The target is an anti-sigma-factor antagonist from Acidothermus: MTTMTADSLGSVSTTVLADGIVVRLGGSLDAASLPELRAALLTERPEGRDDVLVDASRVTEVHERALAILVAAVSWAEQTGGRLQFAAMSPALAETARYFAVHDLLPLLPGPGGRAERAALTVAGDGC

The starting binder is a nanobody, numbered sequentially along its chain: DVQLVESGGGLVQPGGSLRLSCAYSGSNVQLIVADWYRQAPGKERELVAGIVVTKLLPADSTNYADSVKGRFTISRDSAKNTVYLQMNSLKPEDTAVYYCNAVLGRGGRPREYWGQGTQVTVSS

Structure prediction before any mutation:
């Protein structure tokens, strides 16, 4: 039977929008998650969609290597004229990013009152 | 186009050392991720070491399988378009074909590449 422990399973999903993509991350992002994470953020992004919005509100744990991939994806988007931003970060992701001194390298969308609330999948207001 | 070429494998006695190289071709190619995998006969391929490179970090992010920590070191030299795996204190169980895997960018969407593999044999 496939494991059903939410704490141990990482998930990566992508929704294509008219001018970008939303990548939703959840669970424990570890070595098993790296192929999907690289695909979604780097190697298999749809053409013409250079703006990436990451909803990481449901991440329960992130390993250093997965965090490094996130930083690398931000850097690559900037180098190629796109942008990768976070709609939300779980406490676990934010704490780990601070521990490794990379929290400031993970750009967040502007706060409430802007269009970013809606485009960020309403993560802060959705409660899902 | 872009290719990965591994070198540096061979036969070595237990306790010895080897350095594997993975050269990637092309001008203006930027390394983003590189991994070394190995596969022994009859075994599944396993991740040995990985490196993530980004201009936003002062140092590369590396990781290692528990079985090789303290003995193997992954590194890169971007001026030579090469990733290295330094293997020290080699043991018979390190015998395998070693494969280089890399995510490389040259503007636009990065792409994943695999090398052909290089044999490492640790035997008395």
């Amino acid at each position: 039977m496939t494991t059903m422990t939410a704490d141990s399973l990482g998930s990566v999903s992508t929704t294509v929008l008219a001018d970008g993509i939303v990548v939703r991350l959840g669970g424990s992002l570890d070595a098993a998650s790296l192929p999907e994470l690289r695909a979604a953020l780097l190697t298999e992004r749809p053409e013409g969609r250079d703006d990436v919005l990451v909803d990481a509100s449901r991440v329960t744990e992130v390993h250093e290597r997965a965090l490094a991939i996130l930083v690398a994806a931000v850097s690559w988007a900037e180098q190629t004229g796109g942008r990768l931003q976070f709609a939300a970060m779980s406490p676990a992701l934010a704490e780990t990013a601070r521990y490794f001194a990379v929290h400031d390298l993970l750009p967040l969308l502007p706060g409430p009152g802007g269009r970013a609330e809606r485009a960020a999948l309403t993560v802060a207001g959705d409660g899902c | 186009d872009v290719q990965l070429v591994e070198s540096g494998g061979g036969l070595v006695q237990p306790g010895g050392s080897l350095r594997l190289s993975c050269a990637y071709s092309g001008s203006n190619v930027q390394l983003i991720v590189a991994d070394w995998y190995r596969q022994a006969p009859g075994k599944e391929r396993e991740l040995v070491a990985g490196i993530v490179v980004t201009k936003l970090l002062p140092a590369d992010s590396t990781n290692y399988a528990d079985s090789v920590k303290g003995r193997f070191t992954i590194s890169r030299d971007s001026a030579k378009n090469t990733v290295y795996l330094q293997m020290n204190s080699l043991k018979p169980e390190d015998t395998a074909v070693y494969y280089c895997n890399a995510v490389l960018g040259r503007g636009g969407r990065p792409r994943e590449y695999w090398g052909q593999g290089t044999q490492v044999t640790v035997s008395s």

All structures and binding effects here are inferred by computation, not measured.

Step 1 makes V52→W in the binder's CDR2, where the valine rests against target R65, A68 and I69. Computed binding goes down sharply, and the variant cannot be placed reliably on the target. Tryptophan is probably too large for the space that valine fills. The starting design remains the reference, the best design so far.

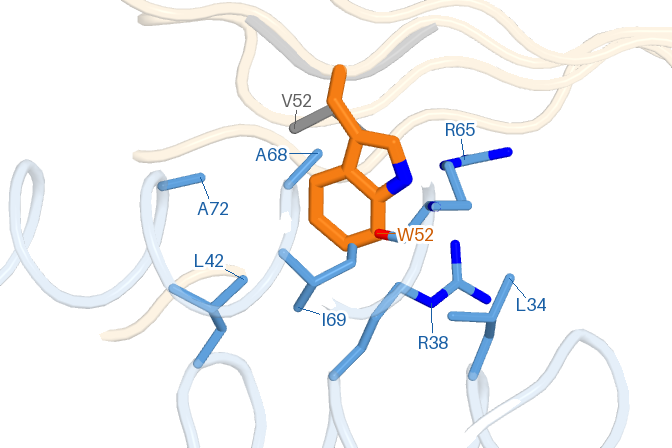
V52→W overlaid on the earlier pose near target R65, A68 and I69, with the old side chain gray, the new one orange and target residues blue. Here and below, any dashes link polar atoms that lie close in one sampled model; the description keeps to bonds found in a majority of the models.

Step 2 makes D35→E in CDR1, where the aspartate forms salt bridges with target R38 and R65. The variant underperforms badly in silico and is dropped. Glutamate bridges only to R38, and binder N63 loses its hydrogen bond to R65, although binder T54 gains contact with target V71. Since the charge is unchanged, the extra length probably misplaces the carboxylate.

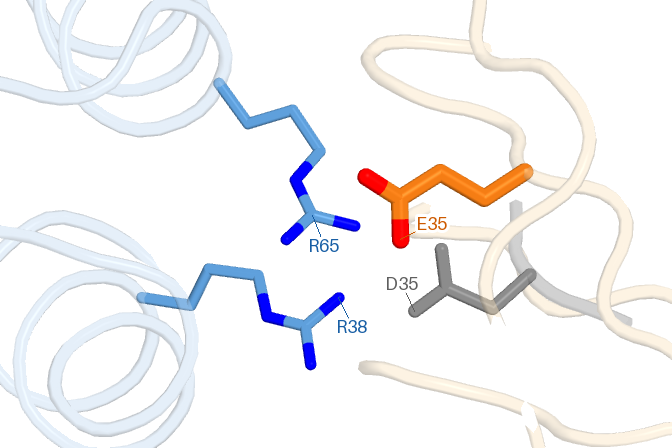
D35→E with target R38 and R65.

Step 3 tries V33→I in CDR1, at a valine that grazes target R38, R65 and I69. Computed binding goes up, and this becomes the reference. Isoleucine packs against R38 and I69, while binder K55 gains a hydrogen bond to target Q79. The added carbon likely fills a small gap while preserving valine's branched shape.

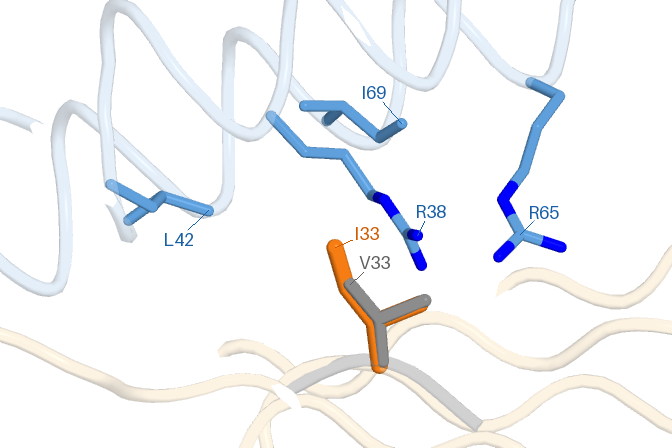
V33→I among target R38, L42, R65 and I69.

Step 4 combines I33→E with K55→N in CDR2. The isoleucine lies against target R38 and I69, and the lysine touches and hydrogen-bonds to target Q79. The pair is expected to hurt and is not kept. E33 retains the packing and adds salt bridges to target R38 and R65, while N55 merely brushes target S75. Binder N101 loses its hydrogen bond to R38, and binder R109 its salt bridge to target E47. Burying another acid near binder D35 may cost more than it returns, but neither mutation is tested alone.

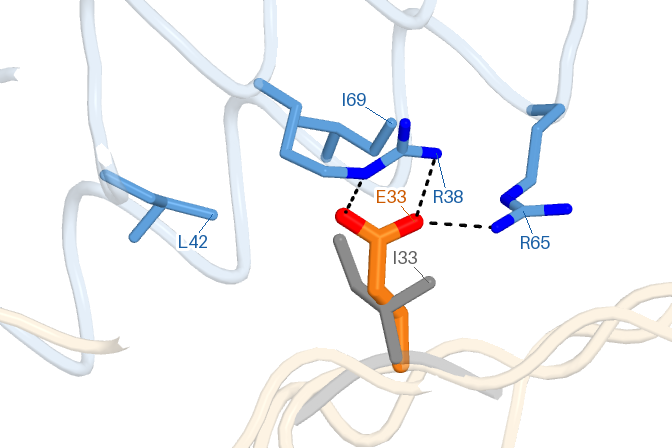
I33→E with target R38, L42, R65 and I69.

Step 5 pairs I33→L, at the same contact with target R38 and I69, with L57→F, at a CDR2 leucine touching target V71. Computed binding falls steeply, so the reference stands. L33 keeps both partners, but F57 moves to target E64 and F100. Binder D35 loses its bridge to target R65, and binder K55 and L56 lose packing against target Q79 and S75, respectively. The ring may displace CDR2, though altered branching at 33 could also contribute.

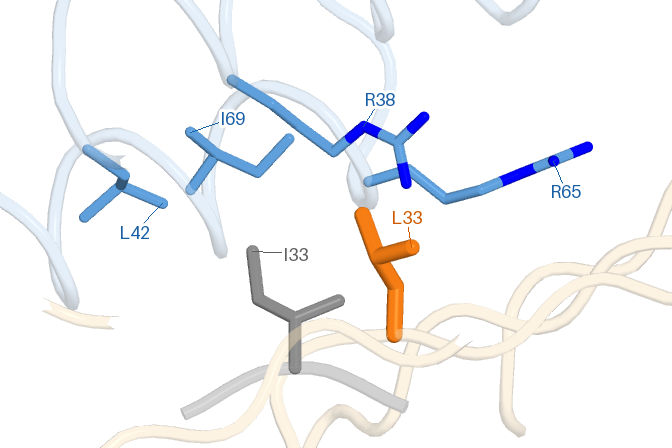
I33→L beside target R38, L42, R65 and I69.

Step 6 makes V103→T in CDR3, where the valine contacts target R38 and T43. Computed binding is about the same, and valine stays. Threonine keeps only the R38 contact, and binder K55 loses its hydrogen bond to target Q79. The similar size may explain why a polar substitute is tolerated.

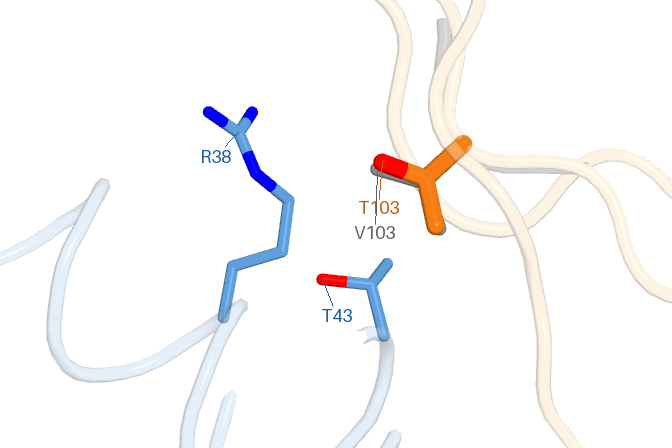
V103→T with target R38 and T43.

Step 7 introduces I51→D at a CDR2 residue in marginal contact with target R65. The variant greatly underperforms in silico and is discarded. No dependable pose emerges, and so slight a contact cannot explain the loss. The isoleucine may instead support the nanobody's own core, where a charge would be costly.

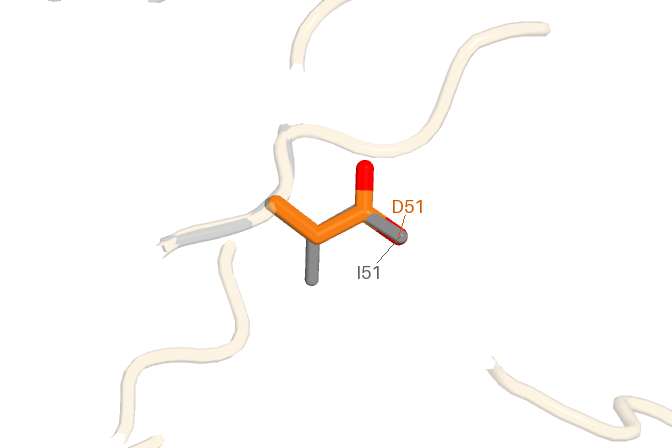
I51→D overlaid on the earlier pose, with no target residue near enough to draw.

Step 8 tests R109→K in CDR3. The arginine lies along target T43, E44, R45 and E47, hydrogen-bonding to the T43 and R45 backbone and forming a salt bridge with E47. The modelled effect is roughly neutral, and arginine stays. Lysine loses the T43 hydrogen bond but keeps the R45 bond, the salt bridge and most of the packing, suggesting that either long cation serves.

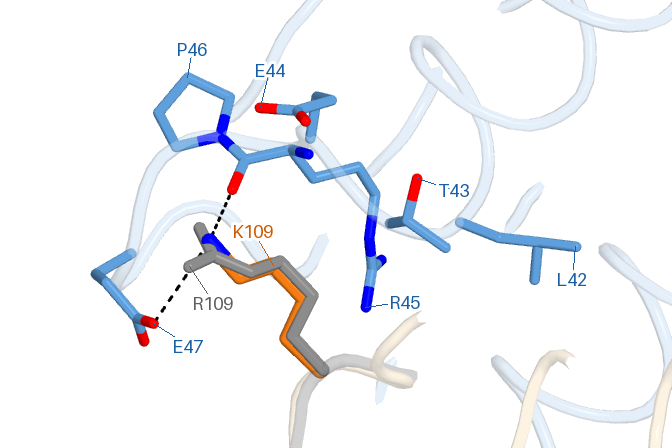
R109→K along target residues L42 to E47.

Step 9 makes G105→I in CDR3, where the glycine just reaches target W76. This is expected to hurt severely and is set aside. The binder's placement becomes uncertain, so contacts offer no explanation. The loop may need glycine's small size or backbone freedom.

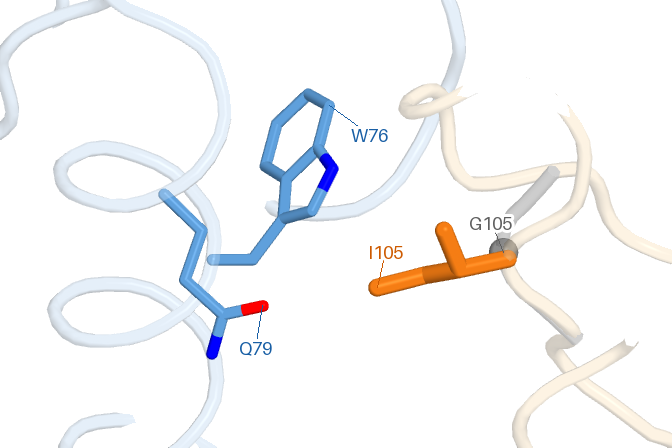
G105→I near target W76 and Q79.

Step 10 tries L56→K in CDR2, where the leucine sits against target V71, V74 and S75. The variant outperforms the reference in silico and replaces it. Lysine contacts target V71, S75 and L105 and adds a salt bridge to target E78, while binder K55 loses its hydrogen bond to target Q79. Lysine's hydrocarbon stem probably stands in for leucine as its charged tip reaches the acid.

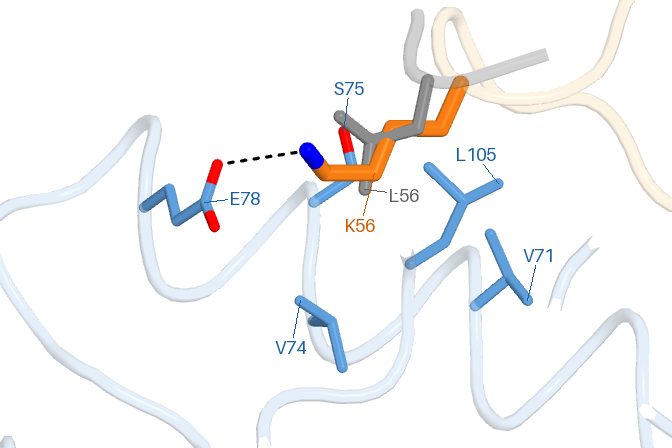
L56→K with target V71, V74, S75, E78 and L105.

Step 11 makes G108→R in CDR3, at a glycine whose backbone hydrogen-bonds to target W76. Computed binding hardly moves, and the reference is unchanged. Arginine keeps that bond and forms a salt bridge with target D50, but binder R109 loses its bond to the target T43 backbone. Gain and loss may cancel.

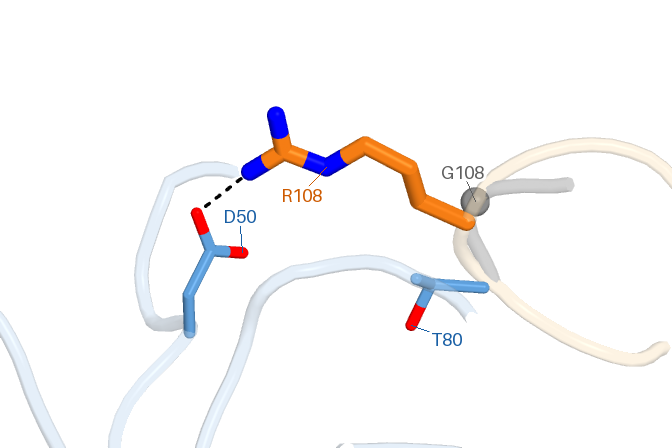
G108→R near target D50 and T80.

Step 12 combines Q30→Y in CDR1 with G50→D in CDR2. The glutamine rests on target W76 and hydrogen-bonds to target Q79, while the glycine skims target R65. Computed binding goes down heavily, and both mutations are dropped. There is no trustworthy pose to interpret. Losing the glutamine's hydrogen bond or crowding the glycine's site could each be responsible.

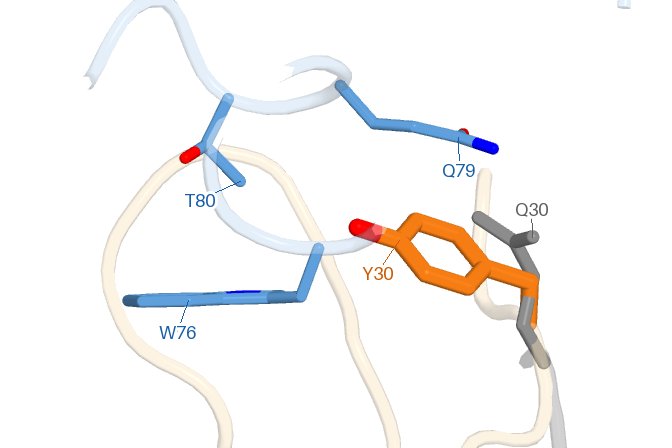
Q30→Y with target W76, Q79 and T80.

Step 13 pairs G50→N, again beside target R65, with R109→Y, replacing the arginine that lies along target T43, E44, R45 and E47. The variant underperforms by a wide margin in silico and is not kept. Its position on the target is also unresolved. Both variants that alter binder G50 share this problem, hinting at a lack of room, though neither isolates that position.

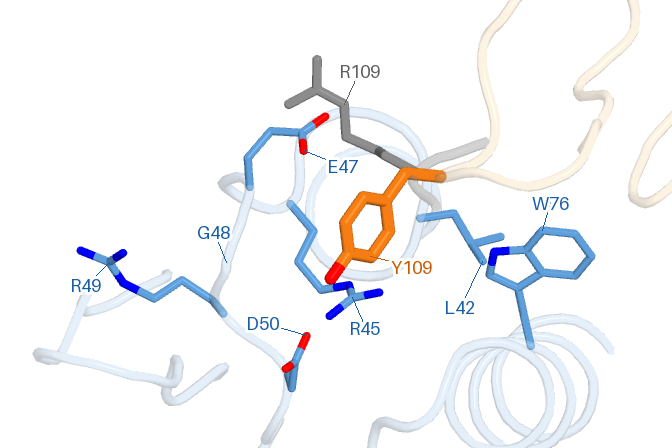
R109→Y overlaid on the earlier pose near target R45, E47, G48 and D50.

Step 14 joins G105→Y, at the glycine bordering target W76, with R109→Y, at the arginine bonded to the target T43 and R45 backbone. Together they are expected to hurt greatly, so the reference holds. Y105 packs against W76, and Y109 touches target E47 and hydrogen-bonds to the target G48 backbone. However, binder Q30 and G108 lose their hydrogen bonds to target Q79 and W76, respectively. Either ring could be distorting CDR3.

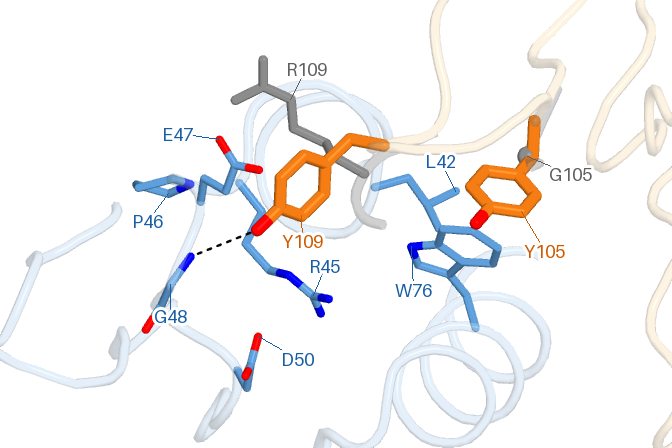
R109→Y and G105→Y with target L42, R45, E47, G48 and W76.

Step 15 combines V103→I and P110→A in CDR3. The valine contacts target R38 and T43, and the proline target L42 and W76. Computed binding goes up, and both mutations are kept. Each retains its partners, and I103 now reaches L42 too. Binder G108 loses its hydrogen bond to W76, and binder R109 its hydrogen bond and packing with T43. Fuller packing around L42, perhaps helped by a more flexible backbone, may outweigh these losses, but the credit belongs to the pair.

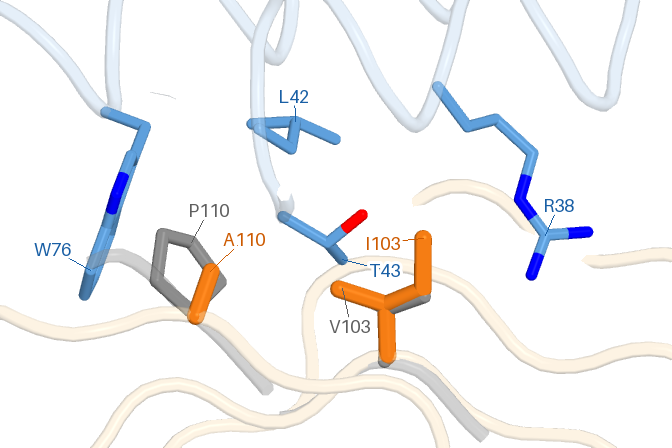
P110→A and V103→I with target R38, L42, T43 and W76.

The best design overall carries V33→I, L56→K, V103→I and P110→A. It far outperforms the start in silico, with a confidently predicted interface, and its sequence is: DVQLVESGGGLVQPGGSLRLSCAYSGSNVQLIIADWYRQAPGKERELVAGIVVTKKLPADSTNYADSVKGRFTISRDSAKNTVYLQMNSLKPEDTAVYYCNAILGRGGRAREYWGQGTQVTVSS

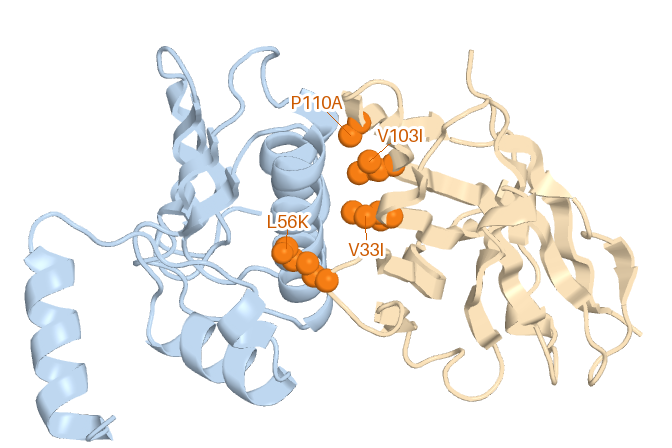
The final complex, with the target pale blue, the binder pale orange and side chains that differ from the start as orange spheres.

Against this target's helices, the predictions favor closely fitted aliphatic side chains. Binder I33, V52, L57 and I103 together cover target R38, L42, T43, R65, A68, I69 and V71, while binder Q30, I32 and A110 gather around target W76.

They also favor complementary charges with the appropriate reach: a short acid at binder 35 for target R38 and R65, binder E112 for R38, lysine at binder 56 for target E78, and a long cation at binder 109 for target E47. Binder Q30, T54, N63 and N101 supply hydrogen bonds to target Q79, S75, R65 and R38, respectively.

The predictions argue against tryptophan at binder 52, aspartate at 51, a longer acid at 35 and bulk at 105. Less certainly, because the evidence comes from paired mutations, they disfavor replacing binder G50 or placing aromatic rings at 30, 57 and 109. An added salt bridge is not enough by itself, and seems most likely to raise computed binding when the network around target R38 and R65 stays intact.